A tryptophan sits in a loop of our target, a bacterial TNT domain-containing protein, with a proline on one side and a phenylalanine on the other. The binder that meets this loop is a nanobody of 117 residues.

The target sequence is: MKLPVGTLVDRYGYPGGTFVSPVGTPYPMRALPPGSNQKPYTIYKVLKPIDNVAASKIMPWFGEIGLGIQYELPKSVKSYIEAEHLEEVKIGNVKN

The starting nanobody is: QVQLVESGGGLVQAGGSLRLSCAASGITFSLSGMAWYRQDPGKQRALVARIDDKGITNYDDSVKGRFTISRDNAKNTVHLQMNSLKPEDTAVYYCNALDYDDIDQYWGQGTQVTVSS

Here is the predicted structure of the unmutated complex.
């Protein structure tokens, strides 16, 4: 699929990763390892369309319910920032 | 650098068994999630089984009772024991890891499983 311009996605972790979710996905729906919400949380905005994104439903894992959506990007978030396809959205200290 | 290497695929007759293995490096294996996915031609990868850091497992309904996922934290390996194989189990099987350290997922190159009638 394609992520269109203006799409907001977020991530717990670091820009070297390739997985993002729709902004504001509740934490239990992400089914991440314990303690992941103590890592950086960042929102990104799509500035240029991102092609070949794999979207999937997150299944239960780590004792969490899952059922959120994950997007696997062809390249890292960092690569898309450098190519001006993504930009970091500064949101103060708000976390989900 | 994260590396996932699958092995154990091949050709087997219906009703037979295979055991897939995945060797992982570059992750904190004991704290990471491991999974097996499979992909039919022209389709997206679909979850087959996953196992969390505590050894708790989840399976797709189509494989429950036939497949068993397990992990060996001493050897950094995850396995998929595939019993009572059916022709519809024919697919490329991928090892998947959600690494505890960087909260990102990684994929192996895949191993072909072919189940003949």
């Amino acid at each position: 699929m394609k992520l269109p311009v203006g799409t907001l996605v977020d991530r717990y972790g670091y820009p070297g990763g390739t997985f993002v979710s729709p902004v504001g996905t509740p934490y239990p729906m992400r089914a991440l390892p314990p303690g992941s919400n103590q890592k950086p949380y960042t929102i990104y905005k799509v500035l240029k369309p991102i092609d070949n994104v794999a979207a999937s439903k997150i299944m239960p894992w780590f004792g969490e319910i899952g059922l959120g959506i994950q997007y696997e990007l062809p390249k890292s978030v960092k690569s898309y920032i450098e190519a001006e396809h993504l930009e970091e959205v500064k949101i103060g200290n708000v976390k989900n | 650098q994260v590396q996932l290497v699958e092995s154990g695929g091949g050709l087997v007759q219906a009703g037979g068994s295979l055991r897939l293995s995945c060797a992982a490096s570059g992750i904190t294996f004991s704290l990471s999630g491991m999974a097996w996915y499979r992909q039919d031609p022209g389709k997206q990868r679909a979850l087959v089984a996953r196992i969390d850091d505590k050894g708790i497992t989840n399976y797709d309904d189509s494989v429950k009772g036939r497949f068993t996922i397990s992990r060996d934290n001493a050897k950094n390996t995850v396995h998929l024991q595939m019993n009572s194989l059916k022709p519809e189990d024919t697919a490329v099987y991928y090892c998947n890891a959600l690494d505890y350290d960087d909260i990102d997922q990684y994929w192996g190159q895949g191993t072909q499983v072919t189940v003949s009638s």

Numbering runs sequentially along each chain, with no antibody scheme. Every structure and outcome here is computed, and none has been confirmed by experiment.

That tryptophan is W61, and the nanobody's CDR2 lies against it and its neighbors M59 and F62. CDR3 runs across the rest of the site, hydrogen-bonding through its backbone to the target's K39 and R11, then reaching T18, F19 and Q70. From the framework, L47 rests on the target's M59, and W107 hydrogen-bonds to its E72. Each mutant is made from the best design so far and compared with it.

For the binder carrying G to P at position 33 and I to N at position 103, predicted association is strongly disfavored relative to the start. G33 in CDR1 only grazes the target's W61 and F62, while I103 in CDR3 nestles among the target's Y12, L32, S36 and K39. The mutant has no reliable placement. Proline may strain CDR1, or asparagine may be too polar to replace isoleucine, and we can't separate the two.

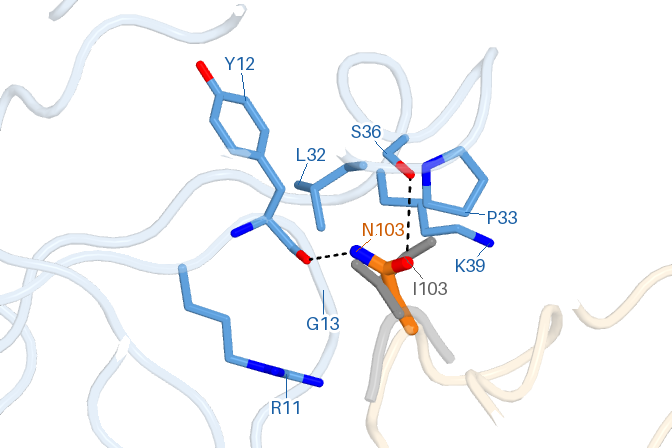
I to N at position 103, with the old side chain gray, the new one orange, and target residues including Y12, L32, S36 and K39 blue. The close-ups each come from a single predicted structure, whose polar contacts are dashed; the text goes by what most predictions agree on, which may be fewer bonds.

Q to E at position 105, on its own, sharply reduces predicted binding. Q105 lies against the target's F19 and hydrogen-bonds to Q70; with glutamate, the nanobody no longer docks convincingly. The side chains are nearly the same shape, so the likely trouble is a charge beside an aromatic ring, or the loss of the amide's hydrogen-bond donor.

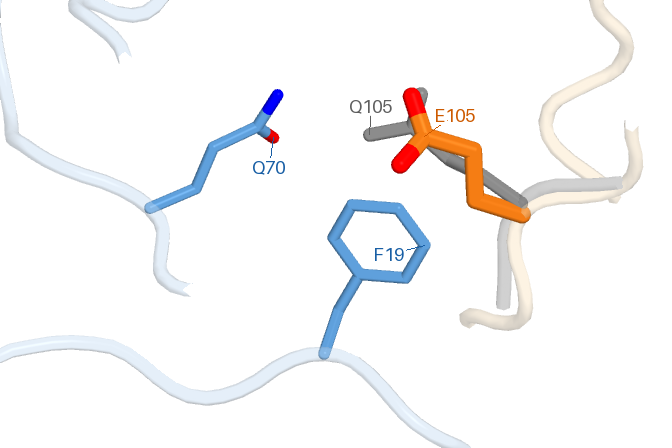
Q to E at position 105, beside the target's F19 and Q70.

Swap in R to M at position 50 and D to E at position 104, and the nanobody is expected to be a much weaker binder. R50 hydrogen-bonds to the backbone of the target's M59 and leans on W61. D104 forms a salt bridge with the target's R11 and hydrogen bonds with T18 and the F19 backbone. Methionine cannot replace arginine's bond, and a longer acid may fit poorly, but the new complex is too uncertain to tell.

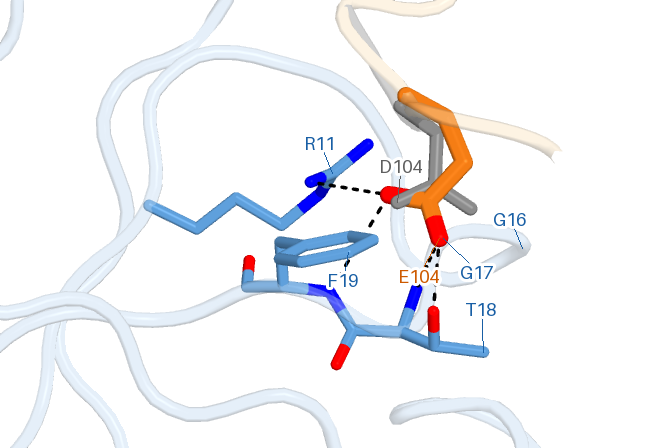
D to E at position 104, with the target's R11, G17, T18 and F19.

Next the binder is changed by N to D at position 58, and predicted binding is impaired. N58 just brushes the target's P60, and aspartate makes no lasting contact. Elsewhere in CDR2, R50 and I51 lose their hydrogen bonds to the target's M59 and W61, and D53 leaves F62, although the binder's L98 now reaches that ring. The added charge seems to unsettle CDR2 indirectly.

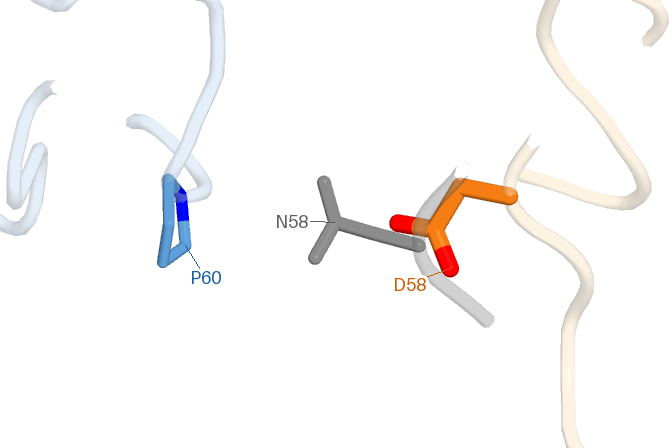
N to D at position 58, next to the target's P60.

The computed verdict on R to Y at position 50 with D to G at position 52 is a large setback. Arginine's bond to the target's M59 backbone and aspartate's packing against F62 are both given up, and no dependable binding mode emerges. Tyrosine may well lack arginine's reach, while glycine has no side chain to offer F62.

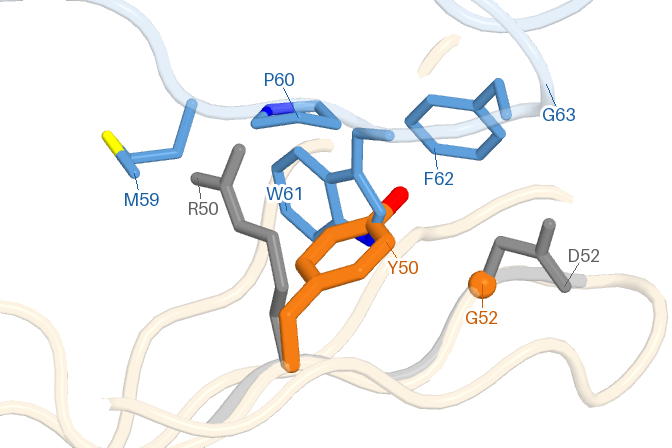
R to Y at position 50 and D to G at position 52, along the target's M59 to G63.

With D to S at position 53, D to M at position 101 and I to V at position 103, modelled association is favored over the start. Serine keeps only a trace of aspartate's contact with the target's F62. M101 gains a backbone hydrogen bond to the target's K39, which D101 hardly reached. V103 keeps isoleucine's contacts and adds the target's G13, and the binder's R50 settles onto M59 and P60. A smaller side chain at 103 may let CDR3 sit closer, though the credit belongs to the set. All three mutations are carried forward.

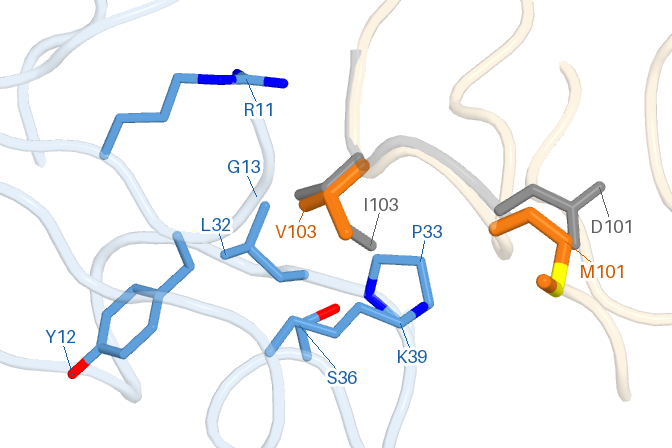
I to V at position 103 and D to M at position 101, with the target's R11, G13, L32 and K39.

In this new binder, Y to F at position 100 with D to K at position 102 lowers predicted binding. The backbone bonds to the target's K39 and R11 survive, F100 gains packing against the target's P33, and the binder's L98 gains L32, so the contacts don't explain the loss. The charge reversal near R11 is one possible cause.

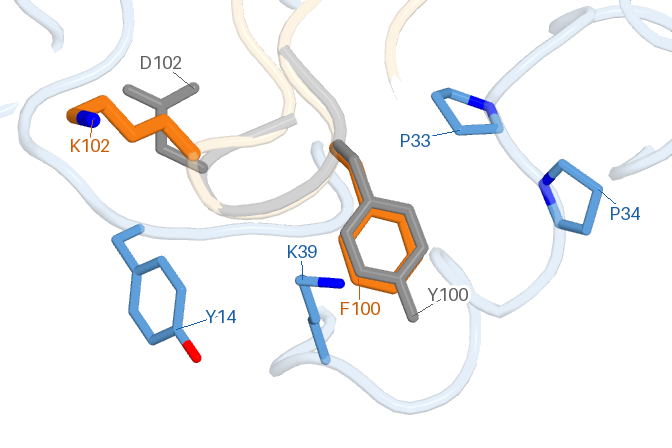
Y to F at position 100 and D to K at position 102, near the target's Y14, P33, P34 and K39.

Put in G to P at position 33, L to A at position 98 and D to T at position 102, and modelled binding ends up far weaker. L98 spans the target's P33 and W61, linking two loops of the site, and alanine is probably too short for that. Proline and threonine could also distort their own loops. Without a trustworthy structure, the blame stays shared.

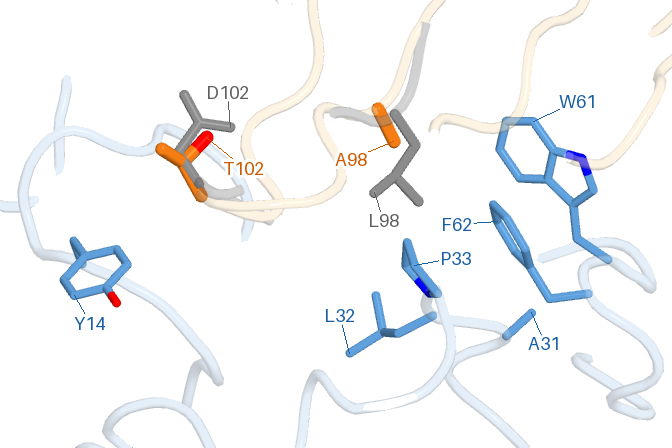
L to A at position 98 and D to T at position 102, with the target's Y14, P33 and W61.

The binder is then changed by S to E at position 53 alone, and what follows is enhanced predicted binding. Serine only skimmed the target's F62, whereas glutamate rests against P34 on a different loop. No salt bridge appears, so reach may matter more than charge. The binder's D104 loses its bond to the target's F19 backbone, apparently an affordable cost. E53 joins the best design so far.

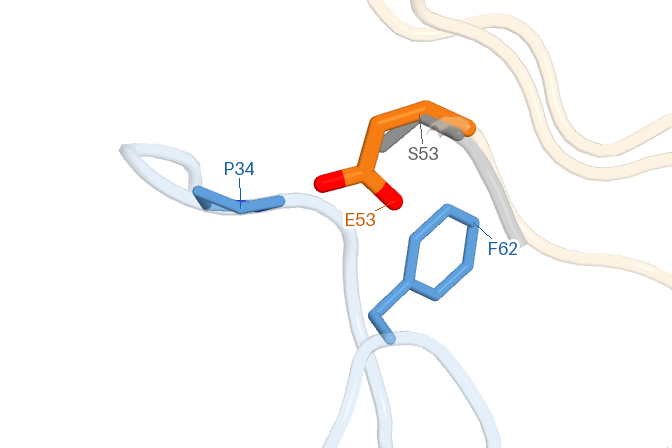
S to E at position 53, with the target's P34 and F62.

Taken together, E to D at position 53, V to I at position 103 and Q to D at position 105 are a major predicted setback. The complex becomes ill defined. The first two mutations undo side chains that reached the target's P34 and G13, but they restore residues that docked at the start. Suspicion therefore falls on position 105, where an acid again replaces the amide facing the target's F19 and Q70.

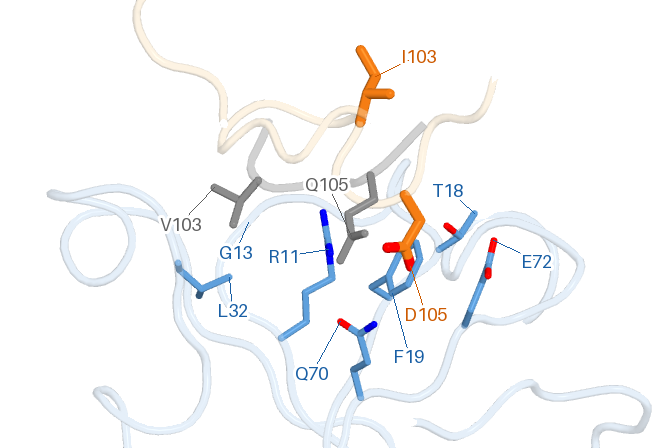
V to I at position 103 and Q to D at position 105, with the target's G13, F19, L32 and Q70.

For the mutant with G to I at position 33 and M to Y at position 34, computed association is heavily disfavored. Both original residues sit at the fringe of the target's W61, and G33 also skirts F62. The mutant finds no clear position, which suggests that light contact here does not mean room for larger side chains.

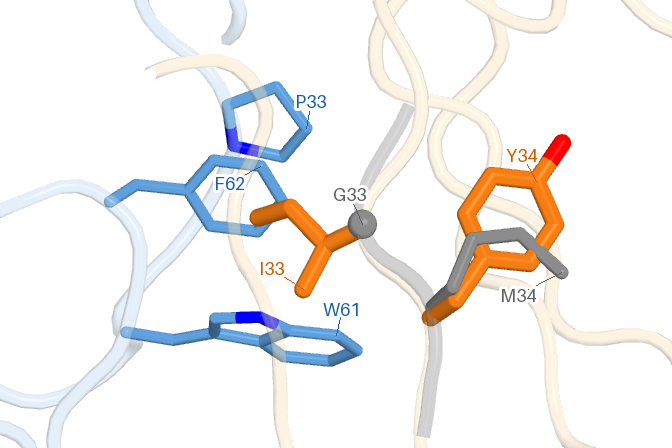
G to I at position 33 and M to Y at position 34, by the target's P33, W61 and F62.

M to Y at position 101 with D to N at position 104 boosts predicted binding. Tyrosine keeps the backbone bond to the target's K39. Asparagine gives up the salt bridge to the target's R11, but stays on G17, keeps the bond to the T18 backbone and regains one to T18 itself. A neutral amide appears sufficient for this small polar loop, though either mutation could supply the gain. Both are kept.

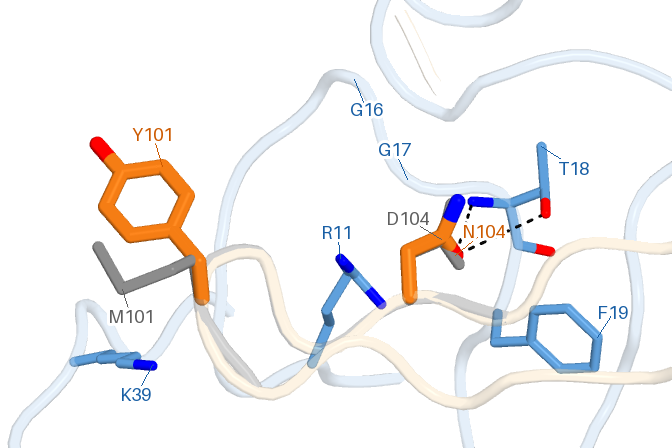
D to N at position 104 and M to Y at position 101, with the target's R11, G17, T18 and K39.

Introduce D to G at position 102 by itself, and the nanobody becomes a far weaker binder in the prediction. D102 bonds to the target's R11 through its backbone, which glycine could do in principle, yet the docking becomes unreliable. Lysine here kept that bond, so glycine's flexibility may be what disorders CDR3, perhaps compounded by losing the acid.

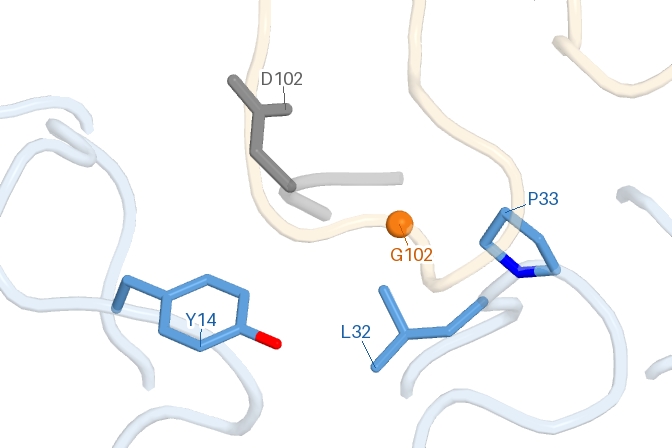
D to G at position 102, near the target's Y14, L32 and P33.

When the binder takes L to M at position 98, Y to W at position 101 and N to E at position 104, computed binding is badly impaired. M98 adds the target's L32 and F62 to leucine's contacts, W101 keeps the bond to K39, and E104 restores the salt bridge to R11. Meanwhile the binder's A35 comes off the target's W61, and V103 comes off G13. Longer side chains may be propping the surfaces apart, so added contacts need not mean a better fit.

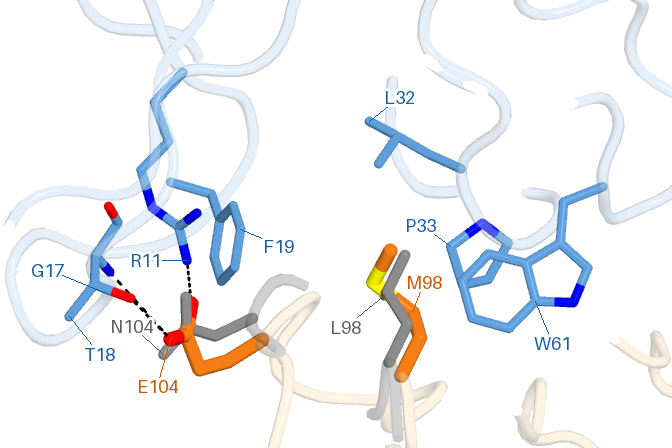
N to E at position 104 and L to M at position 98, with the target's R11, T18, L32, P33 and W61.

The prediction for G to R at position 33, I to L at position 51 and Y to G at position 100 is a severe setback. I51 and Y100 make backbone bonds to the target's W61 and K39, respectively, and the mutant leaves no credible arrangement to inspect. Arginine may crowd W61, and the other mutations could disturb the backbone geometry those bonds require.

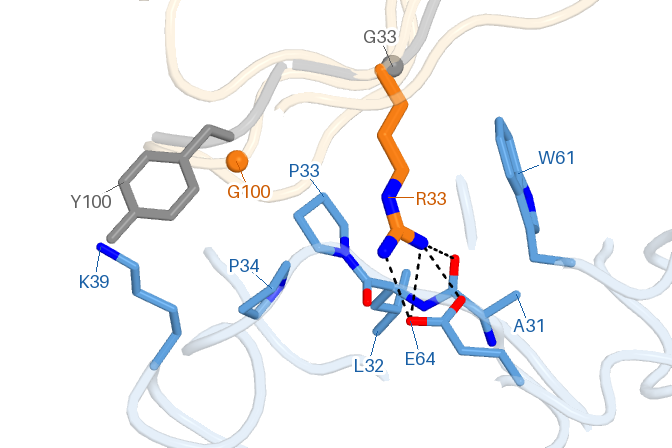
G to R at position 33 and Y to G at position 100, with the target's P33, K39 and W61.

With D to S at position 52, Y to L at position 100 and D to P at position 102, association is predicted to be much less favorable. The new contacts are uncertain. Serine offers the target's F62 less surface than aspartate did, and proline, with its constrained backbone and no amide hydrogen, is plausibly awkward in the stretch that bonds to the target's K39 and R11.

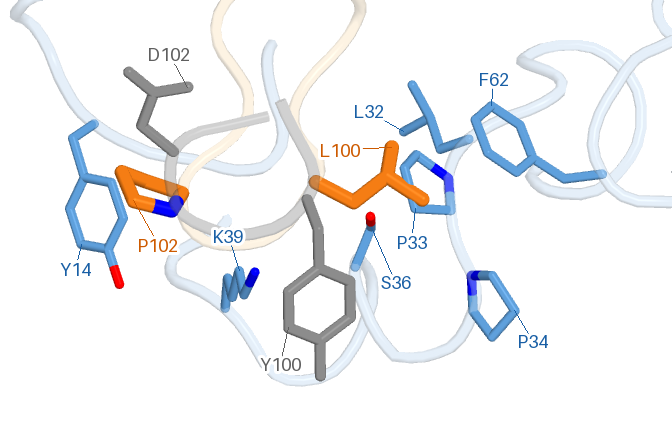
Y to L at position 100 and D to P at position 102, near the target's Y14, P33, P34 and K39.

L to F at position 31 with D to Y at position 52 greatly reduces modelled binding. L31 lightly touches the target's P33 and F62, and D52 sits against F62. Aromatic rings might seem natural partners for that phenylalanine, but the mutant cannot be placed with confidence, possibly because there is no space for them.

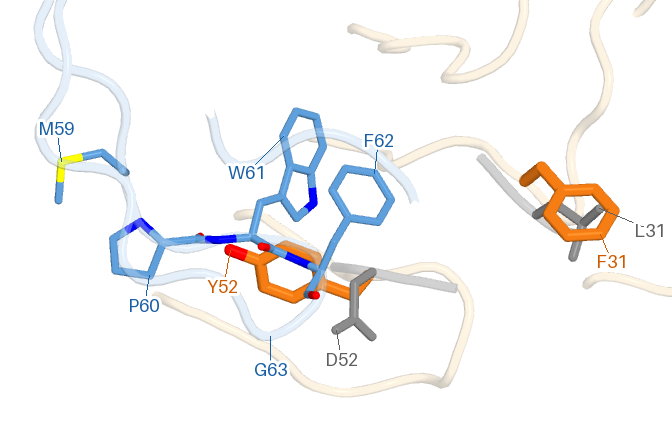
D to Y at position 52 and L to F at position 31, along the target's M59 to G63.

Swap in A to Q at position 35, N to F at position 58 and L to Y at position 98, and expected binding is far weaker. A35 and L98 both press on the target's W61, while N58 lies at the edge of P60. Every replacement is larger, and no well-defined complex results. Crowding around the tryptophan is a reasonable guess.

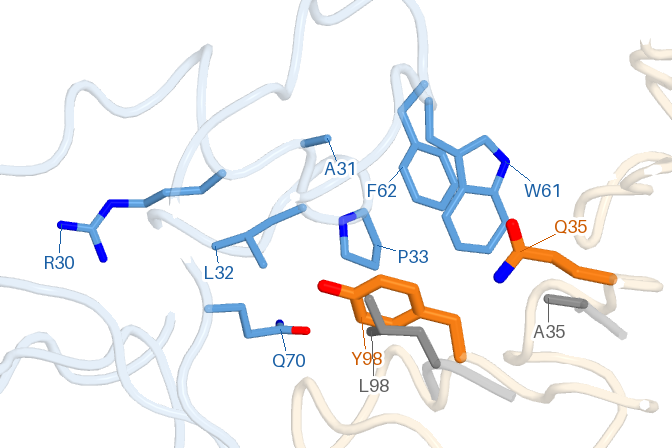
L to Y at position 98 and A to Q at position 35, with the target's L32, P33, W61 and F62.

The best design overall carries D to E at position 53, D to Y at position 101, I to V at position 103 and D to N at position 104. It is predicted to bind far better than the start, with a confidently modelled interface.

Its sequence is: QVQLVESGGGLVQAGGSLRLSCAASGITFSLSGMAWYRQDPGKQRALVARIDEKGITNYDDSVKGRFTISRDNAKNTVHLQMNSLKPEDTAVYYCNALDYYDVNQYWGQGTQVTVSS

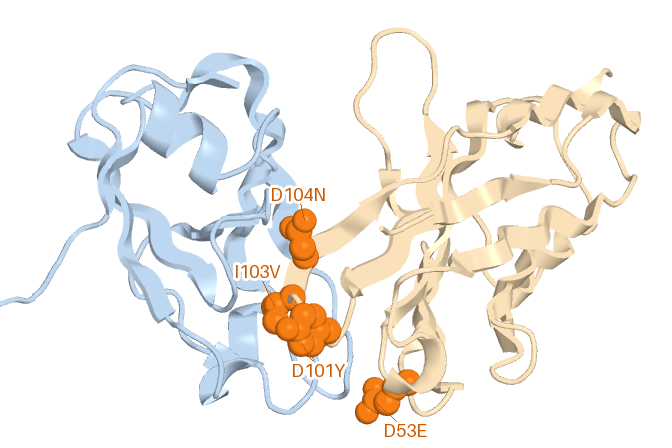
The whole final complex, with the target pale blue, the binder pale orange, and side chains that differ from the start as orange spheres.

What the predictions favor against this target is a close, uncrowded fit around its M59, W61 and F62. The binder supplies that with a small A35, aliphatic L47 and L98, a long hydrogen-bond donor in R50, the backbone of I51 and a compact D52. Every mutant that replaces G33 fares much worse, though always with other mutations present. Glutamate is preferred to serine at 53, even though its contact with the target's P34 does not persist in the final model, and asparagine is preferred to aspartate at 58.

In CDR3, the predictions favor a backbone from 100 to 103 that can bond to the target's K39 and R11, with tyrosines at 100 and 101, aspartate at 102 and a compact hydrophobe at 103. Neutral amides at 104 and 105 suit the target's T18, F19 and Q70, and the binder's W107 meets E72; a salt bridge to R11 appears dispensable. The things to avoid are an acid at 105 or 58, glycine at 102 and, on the evidence of combined mutations, extra bulk around the target's W61 and F62.